# Reading a nanobody interface on an Acinetobacter RidA family protein

The surface this nanobody covered on its target, a RidA family protein from Acinetobacter, combined a helical stretch of acidic and hydrophobic residues with two largely hydrophobic loops. None of these binders was made or assayed, so every structure and binding effect is a prediction.

Target sequence: MTFSNPDIGYFEQDLFDAFSFSQIAETEHMVFFSGVAPLKGGLADLQLIGSNSSEQLSFVLDIIEKCLKHSNLEKKNIIAWTFYTTDIQEFAAKASPVLNQWLEGHKPTSTTVEVSGLIHPEQTIEITVTALRT

Starting nanobody: EVQLVESGGGLVQPGGSLTLSCAASGFTLSDYWNAWYRQAPGKKRELVAGIGTGGSTVYMDSVKGRFTISRDNAKNSVYLQMNSLRAEDTAVYYCAAARWSSEGGVRIELYWGQGTLVTVSS

Co-folded model of the target and the binder:
């Protein structure tokens, strides 16, 4: 089992060390991503990426794709993902077309929940991913 | 006033040892993740060692087995014991303390000391 924090324009290593988490966990068959948030940087300069929910989602999907590439996986390897949103009505109206286009016909298992808050007060979305090696 | 003050730097020969100290005032150090960073001329500041609120430790690969981070809660201080020093350990060493913050819209509460110079040279 391997844990890694790839250098993909997301979090700096000091953030992972300070708060005791990894971005990617890999087993022989399964790959897990920590929740991907629309945030970037390290302890000194952590910042929100995206001025609205659509821009935040776009960044999160880009990071997910880079995590897949680091693990030598593709979008079709995603078997399950969970969406945490601070506004489920806005998510339903605006996120669905973006996700449908991004998935390119792939249909992973999916959970969507509304939460009272995420780690940054202006953050609107966070996505966890489970992938399977084929 | 919140302060971190490093001490214990100096000139030492290769293979030698130093103990760096960092004393905190204005806050309780054990409520924070504490760390030692270093910065050599022309290089980025890098994490050397960290110690969590629960006492768990991390080390950069090049210092594992040579350096030891520890915290003394009674003295509100964190230490870096540096053994088997090498020329590449030459840098300014900084003490840091960090935690998530819910106050004032600040997401990470981060404090730095002013640094202490360690020079490893013949």
């Amino acid at each position: 089992m391997t844990f890694s924090n790839p250098d993909i324009g997301y979090f700096e290593q000091d953030l992972f060390d300070a708060f005791s988490f990894s971005q990617i966990a890999e087993t022989e068959h399964m790959v897990f991503f920590s929740g991907v948030a629309p945030l970037k940087g390290g302890l000194a300069d952590l910042q929100l990426i995206g001025s609205n929910s659509s821009e935040q989602l776009s960044f999160v999907l880009d990071i997910i794709e880079k995590c897949l590439k680091h693990s030598n996986l593709e979008k079709k390897n995603i078997i399950a993902w969970t969406f945490y949103t601070t506004d489920i009505q806005e998510f339903a109206a605006k996120a669905s077309p973006v996700l449908n286009q991004w998935l390119e016909g792939h249909k992973p298992t999916s959970t969507t929940v509304e939460v009272s808050g995420l780690i940054h007060p202006e953050q609107t979305i966070e996505i966890t991913v489970t992938a399977l090696r084929t | 006033e919140v302060q971190l003050v490093e001490s214990g730097g100096g000139l030492v020969q290769p293979g030698g040892s130093l103990t760096l100290s960092c004393a905190a005032s204005g806050f309780t150090l054990s409520d924070y993740w504490n760390a030692w960073y270093r910065q050599a001329p022309g290089k980025k500041r890098e994490l050397v060692a960290g110690i969590g609120t629960g006492g768990s430790t991390v080390y950069m690969d090049s210092v594992k087995g040579r350096f030891t981070i520890s915290r003394d809660n009674a003295k509100n201080s964190v230490y870096l014991q540096m053994n088997s020093l090498r020329a590449e350990d030459t840098a300014v060493y900084y003490c840091a303390a960090a935690r998530w913050s819910s106050e004032g819209g600040v997401r990470i509460e981060l404090y730095w000391g002013q640094g202490t110079l360690v020079t490893v040279s013949s």

Numbering runs sequentially along each chain, with no antibody scheme, and all replacements were in the binder. At the start, binder Trp33 lay against target Asp17, Ala18 and Leu43, while binder Tyr37 and Val58 met target Asp14 and Asp17, respectively. CDR3 covered target Phe19 and the loops around Leu43 and Ile119. Each variant was compared with the working design, meaning the best one up to that point.

## The CDR loops and the edge of the site

The first variant carried G54D and V106P, and predicted binding improved. Neither position held a steady target contact before or after. Elsewhere, binder Lys44 gained a salt bridge to target Glu12, and binder Trp112 settled against target Ala44. Proline may have stiffened CDR3, but the two effects could not be separated. Both replacements entered the working design.

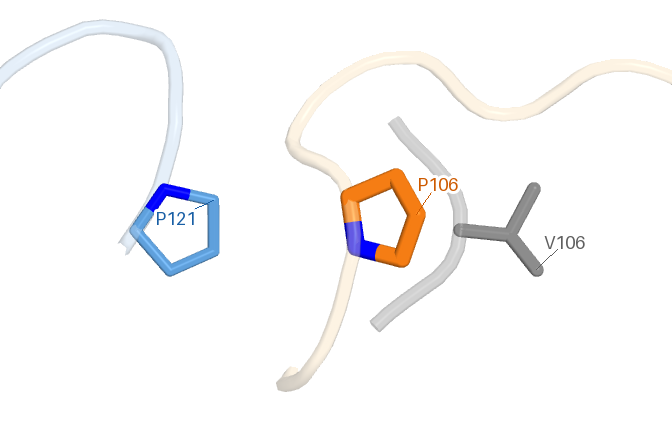
V106P is shown near target Pro121, with the old side chain gray, the new one orange and the target blue. Dashes in these pictures mark polar contacts in a single prediction; the text goes by what most predictions agree on, which may be fewer bonds.

When N34L and W100V were modeled, the complex was stabilized, and both were kept. Binder position 34 had no steady contact with either side chain. Val100 retained the tryptophan's contacts with target Phe19 and Ile119, and binder Ile108 now reached that isoleucine too. A compact side chain may have left its neighbor more room, although Leu34 could have helped from within the nanobody.

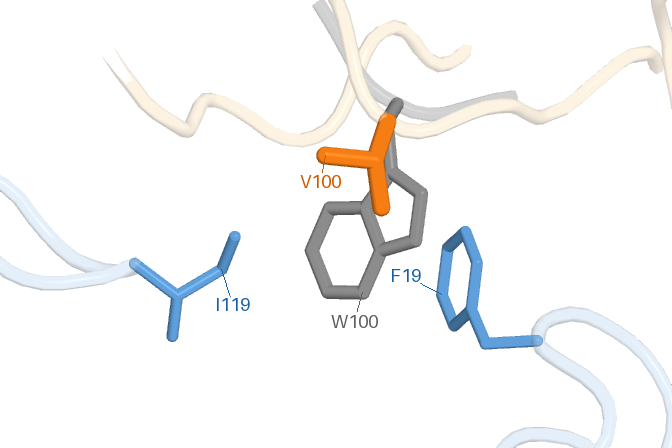
W100V is shown with target Phe19 and Ile119.

Computationally, the variant carrying W33M and P106Y bound far less favorably than the working design. It could not be placed reliably on the target. Methionine lacks the broad ring that had covered target Asp17, Ala18 and Leu43, while tyrosine replaced a proline that only grazed target Leu118 and Ile119. Either lost packing or a changed loop shape could have been responsible.

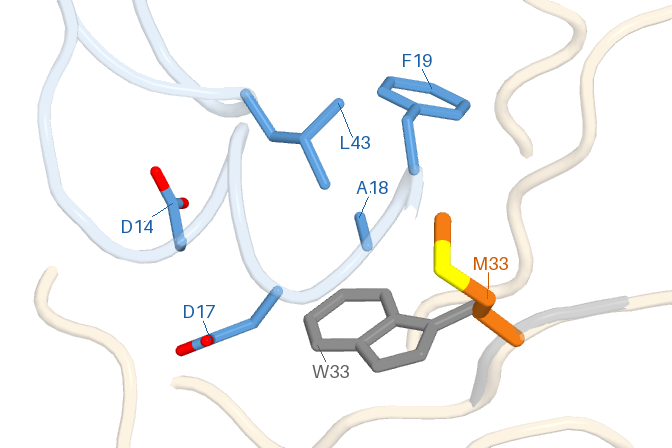
W33M, laid onto the earlier design's pose, is shown with target Asp14, Asp17, Ala18, Phe19 and Leu43.

The binder bearing V58H and R107M was predicted to stick far worse than the working design. Its His58 added a hydrogen bond to target Asp17, and Met107 rested on target Ile119, which the arginine had only brushed. Meanwhile, binder Ile108 traded target Ile119 for Leu43. These contacts did not clearly explain so large a loss, a reminder that an extra hydrogen bond guarantees nothing.

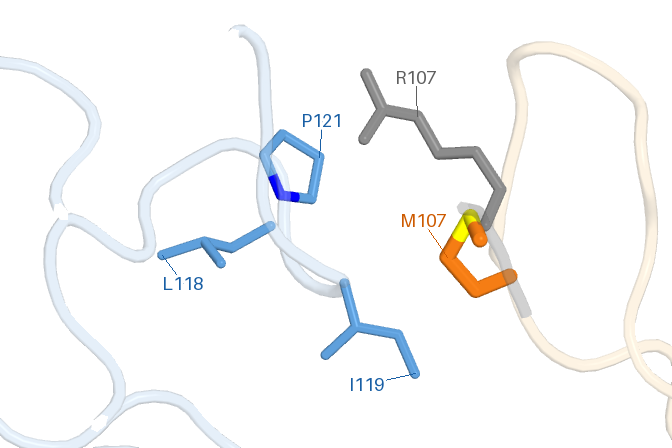
R107M is shown with target Leu118, Ile119 and Pro121.

Swapping in D54G and R107H left predicted binding about level, so the working design stayed. Binder position 54 still lacked a steady contact, His107 skimmed target Ile119, and binder Pro106 picked up target Gly117. Neither the aspartate nor the long, charged arginine seemed necessary.

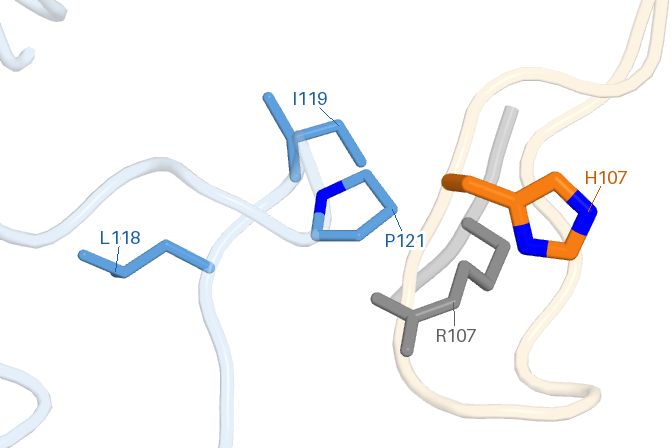
R107H is shown with target Leu118, Ile119 and Pro121.

W33S and R107L were evaluated next, and this binder was predicted to bind far more weakly, with no dependable placement. Small, polar serine could hardly cover target Asp17, Ala18 and Leu43 as tryptophan had. Since binder Arg107 made only glancing contacts, the missing ring was the likelier cause.

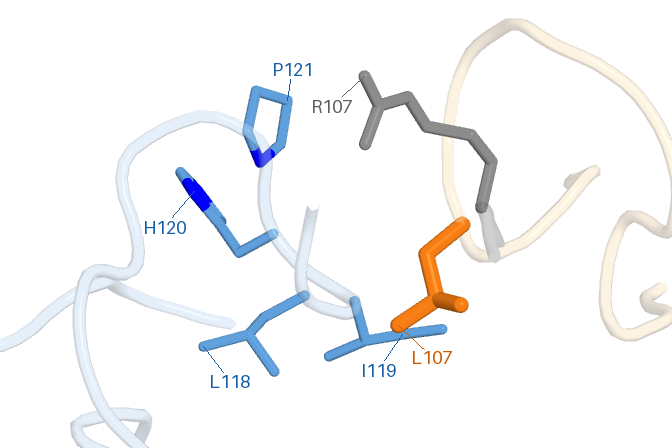
R107L, laid onto the earlier design's pose, is shown with target Leu118, Ile119, His120 and Pro121.

For L29I with R107H, predicted binding held, and neither was adopted. Binder position 29 exchanged similar hydrophobic side chains without engaging the target. His107 again just brushed target Ile119, consistent with a peripheral position.

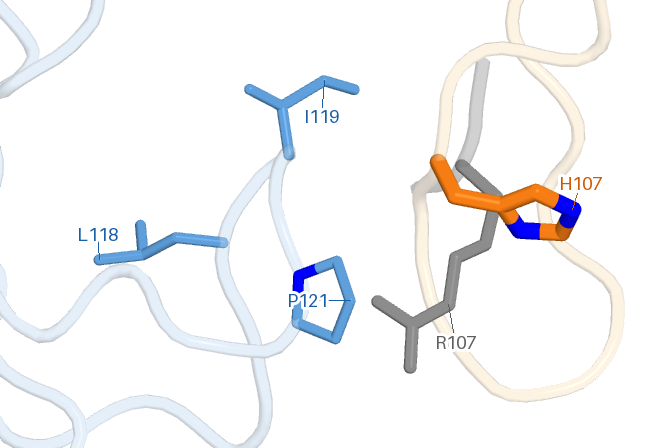
R107H appears beside target Leu118, Ile119 and Pro121.

When T28S and S102Y were modeled, the complex was stabilized, and this variant became the working design. Neither binder position touched the target steadily before or after, but binder Pro106 gained contact with target Leu118. An indirect adjustment of the loops was plausible, though the contacts did not show which replacement mattered.

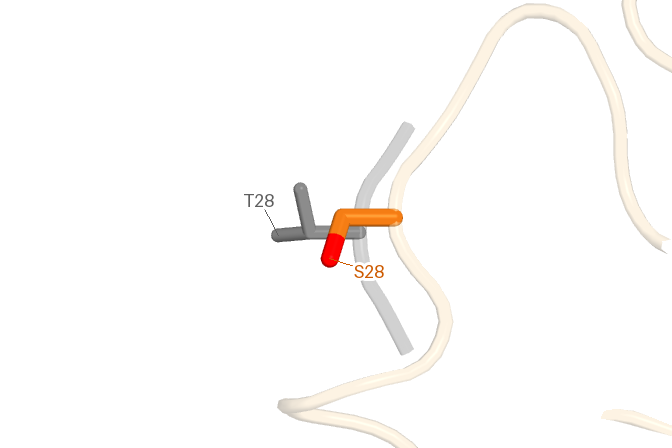
T28S is shown with no target residue close enough to draw.

## The hydrophobic patch at target Phe19, Leu43 and Ile119

Computationally, the variant carrying I108N and L110V bound far less favorably than the working design. Binder Asn108 still lay against target Phe19 and Ile119, and Val110 met target Phe19 as well as Leu43. Elsewhere, binder Leu47, Val58 and Pro106 lost their respective contacts with target Asp14, Asp17 and Leu118. Burying an amide against nonpolar groups strips away its water without offering hydrogen bonds in return, which may have been the cost here.

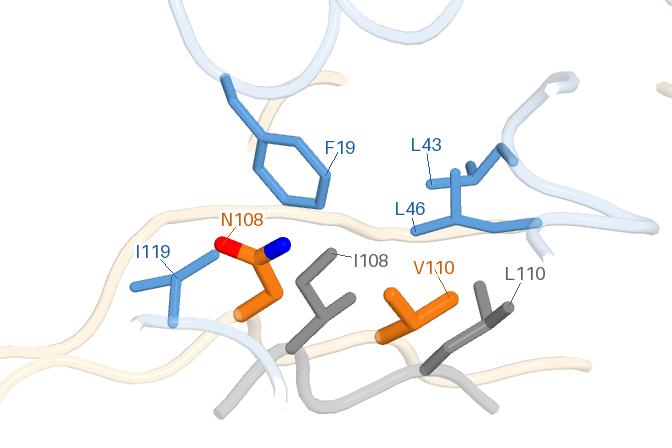
I108N and L110V are shown with target Phe19, Leu43, Leu46 and Ile119.

The binder bearing A98V and I108L was expected to stick about as well as the working design, which was retained. Its Val98 kept the alanine's contacts with target Phe19 and Leu43, and Leu108 kept the isoleucine's with target Phe19 and Ile119. The patch apparently accepted modest changes of shape that preserved its nonpolar cover.

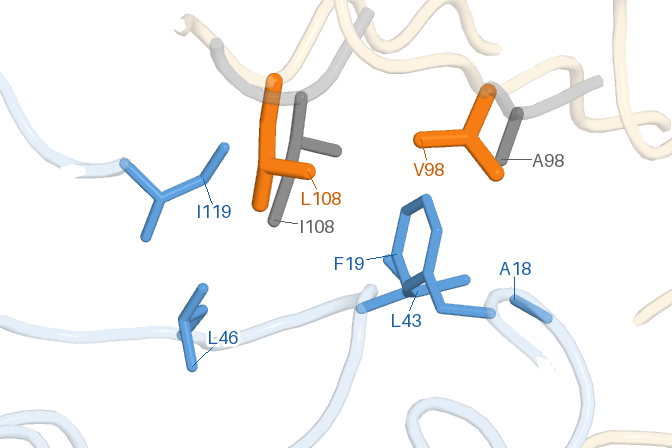
I108L and A98V are shown with target Ala18, Phe19, Leu43, Leu46 and Ile119.

Swapping in V100A and I108A gave a far weaker binder in the prediction. Its Ala100 lost target Ile119 and scarcely reached Phe19, although Ala108 still met both. Binder Ala98 also lost target Leu43, and binder Pro106 lost target Leu118. Trimming both side chains probably left the patch underfilled, suggesting that volume mattered along with hydrophobicity.

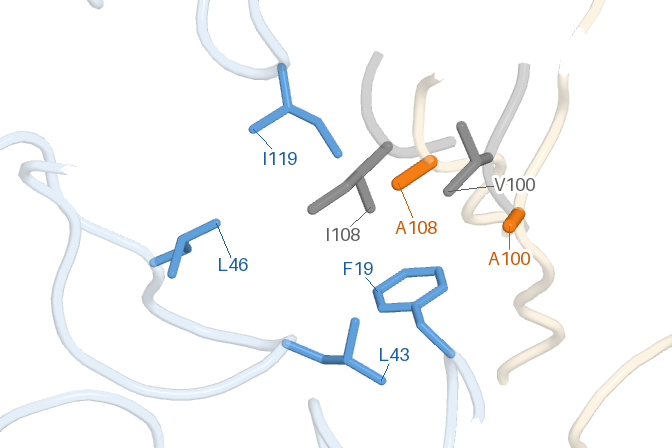
I108A and V100A are shown with target Phe19, Leu43, Leu46 and Ile119.

Evaluated together, W33A and R107H gave far weaker predicted binding and no trustworthy pose. R107H had already been tolerated in two pairings, so suspicion fell on W33A. A methyl group could not be expected to span from target Asp17 and Ala18 in the helix to Leu43 in the loop.

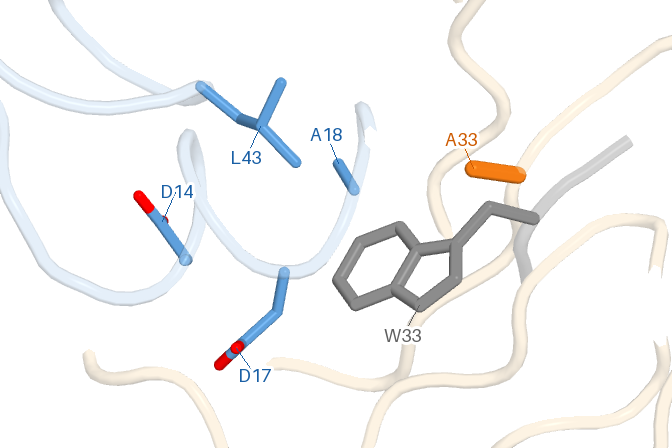
W33A is shown with target Asp14, Asp17, Ala18 and Leu43.

For R99V with L110W, predicted binding worsened greatly, and the binder's position became uncertain. Its Arg99 had only grazed target Phe19, whereas Leu110 had rested on target Leu43. Tryptophan may have been too bulky there, or losing the arginine may have reshaped CDR3, but no reliable contacts were available to decide.

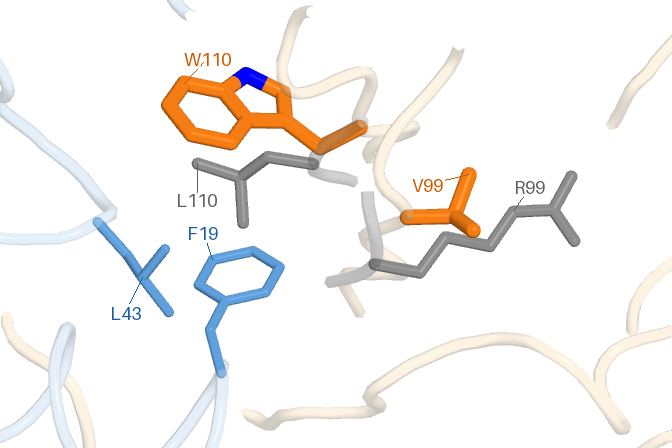
L110W and R99V are shown with target Phe19 and Leu43.

When R107Y and I108K were modeled, the complex was strongly destabilized. Binder Tyr107 made fuller contact with target Ile119 than arginine had, but Lys108 lost that residue and kept only target Phe19. Binder Ala98 and Pro106 also let go of target Leu43 and Leu118, respectively. A charge on this greasy surface was the likely problem, in line with the Asn108 variant.

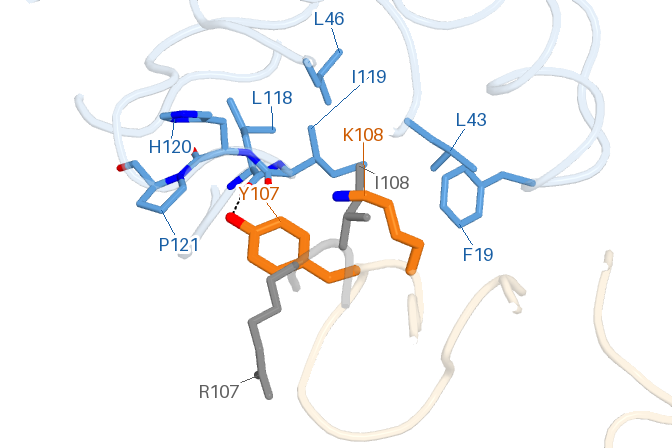
R107Y and I108K are shown with target Phe19, Leu43, Leu46, Leu118, Ile119, His120 and Pro121.

## The target loops beside CDR3

Computationally, the variant carrying D54G and R107H, now alongside binder Ser28 and Tyr102, bound comparably to the working design and was not kept. Binder position 54 remained without a steady partner, and His107, like arginine, only skimmed target Ile119.

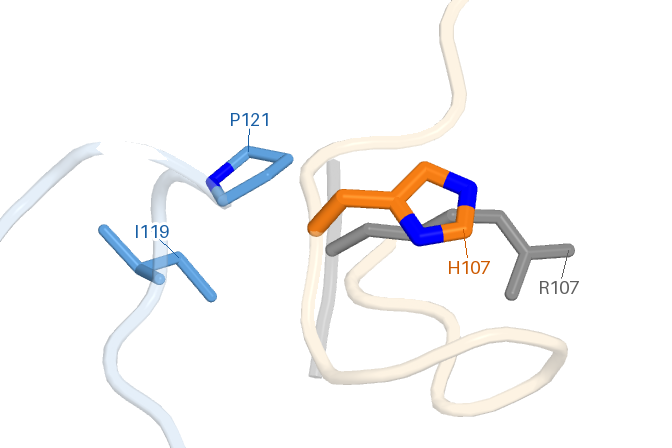
R107H is shown with target Ile119 and Pro121.

The binder bearing R107H and L110V was predicted to stick about as well as the working design, which again stayed. Its His107 still brushed target Ile119. The shorter Val110 almost lost target Leu43, but binder Trp112 gained that contact, perhaps compensating. This tolerance pointed to I108N as the main liability in the earlier pairing with L110V.

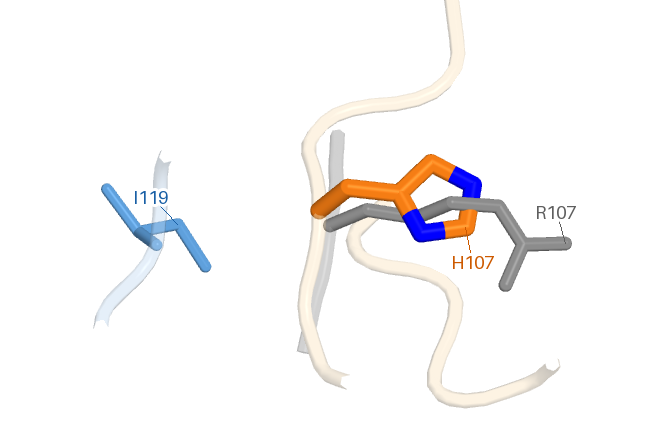
R107H is shown with target Ile119.

## The helical face around target Asp17 and Ala18

Swapping in W33Y and V100F produced a far weaker predicted binder. Its Tyr33 still met target Asp17, Ala18 and Leu43, Phe100 still met target Phe19 and Ile119, and binder Tyr37 gained target Leu43, so the contacts did not explain the drop. The smaller ring at 33 may have fitted less closely, or the larger side chain at 100 may have crowded CDR3.

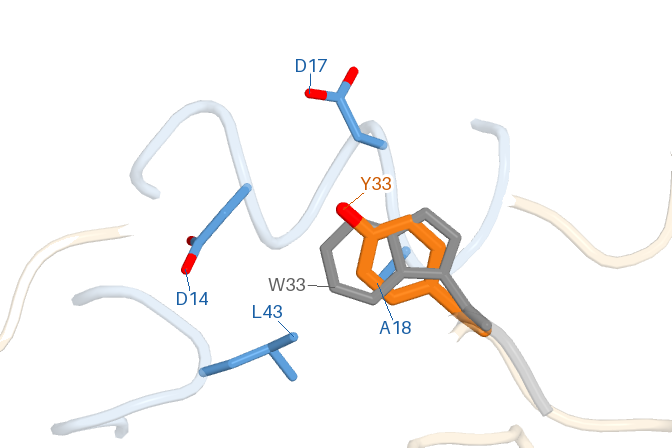
W33Y is shown with target Asp14, Asp17, Ala18 and Leu43.

W33K and V58R were evaluated together, and predicted binding was far weaker, with no reliable arrangement of the complex. Both original side chains had lain against target Asp17, so positive charges might have looked complementary. Any attraction apparently failed to make up for the packing that tryptophan and valine had supplied.

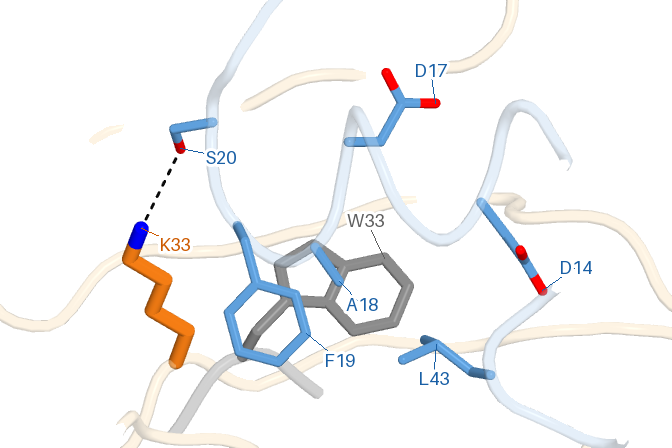
W33K is shown with target Asp14, Asp17, Ala18, Phe19, Ser20 and Leu43.

## The interface as a whole

The best design carried T28S, N34L, G54D, W100V, S102Y and V106P. It was predicted to bind far better than the start, and its interface was modeled with confidence.

Final nanobody: EVQLVESGGGLVQPGGSLTLSCAASGFSLSDYWLAWYRQAPGKKRELVAGIGTDGSTVYMDSVKGRFTISRDNAKNSVYLQMNSLRAEDTAVYYCAAARVSYEGGPRIELYWGQGTLVTVSS

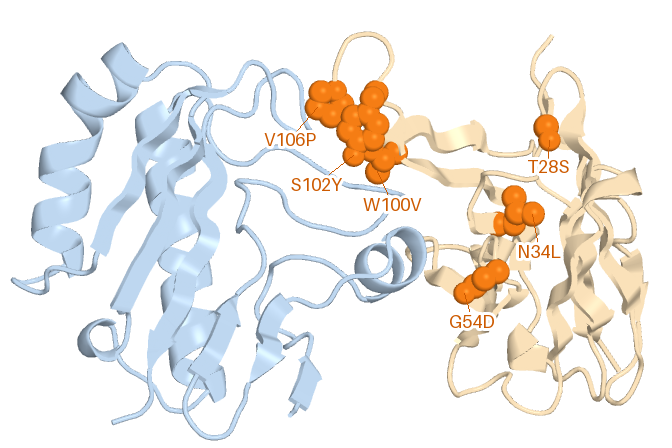
The whole final complex is shown with the target pale blue, the binder pale orange and the side chains that differ from the start as orange spheres.

The predictions favored tryptophan at binder position 33, spanning target Asp17, Ala18 and Leu43. Every variant that replaced it fared far worse, though each also carried a second replacement. They also favored medium-sized aliphatic side chains over target Phe19 and Ile119, namely valine at binder position 100 and isoleucine or leucine at 108. Beside target Leu43, alanine or valine suited binder position 98, and leucine or valine suited 110.

Around that core, the favored design set binder Pro106 against target Gly117 and Leu118, and binder Val58 against target Asp17. Its framework added a hydrogen bond from Tyr37 to target Asp14 and salt bridges from Lys44 to target Glu12 and Asp45, although neither binder position was varied. Binder position 107 accepted arginine or histidine.

On these predictions, the things to avoid in the binder were losing Trp33, putting a polar or charged residue at 108, and shrinking 100 and 108 together. Larger side chains at 58, 100 and 110 also looked risky, though they were only tried in pairs with other replacements.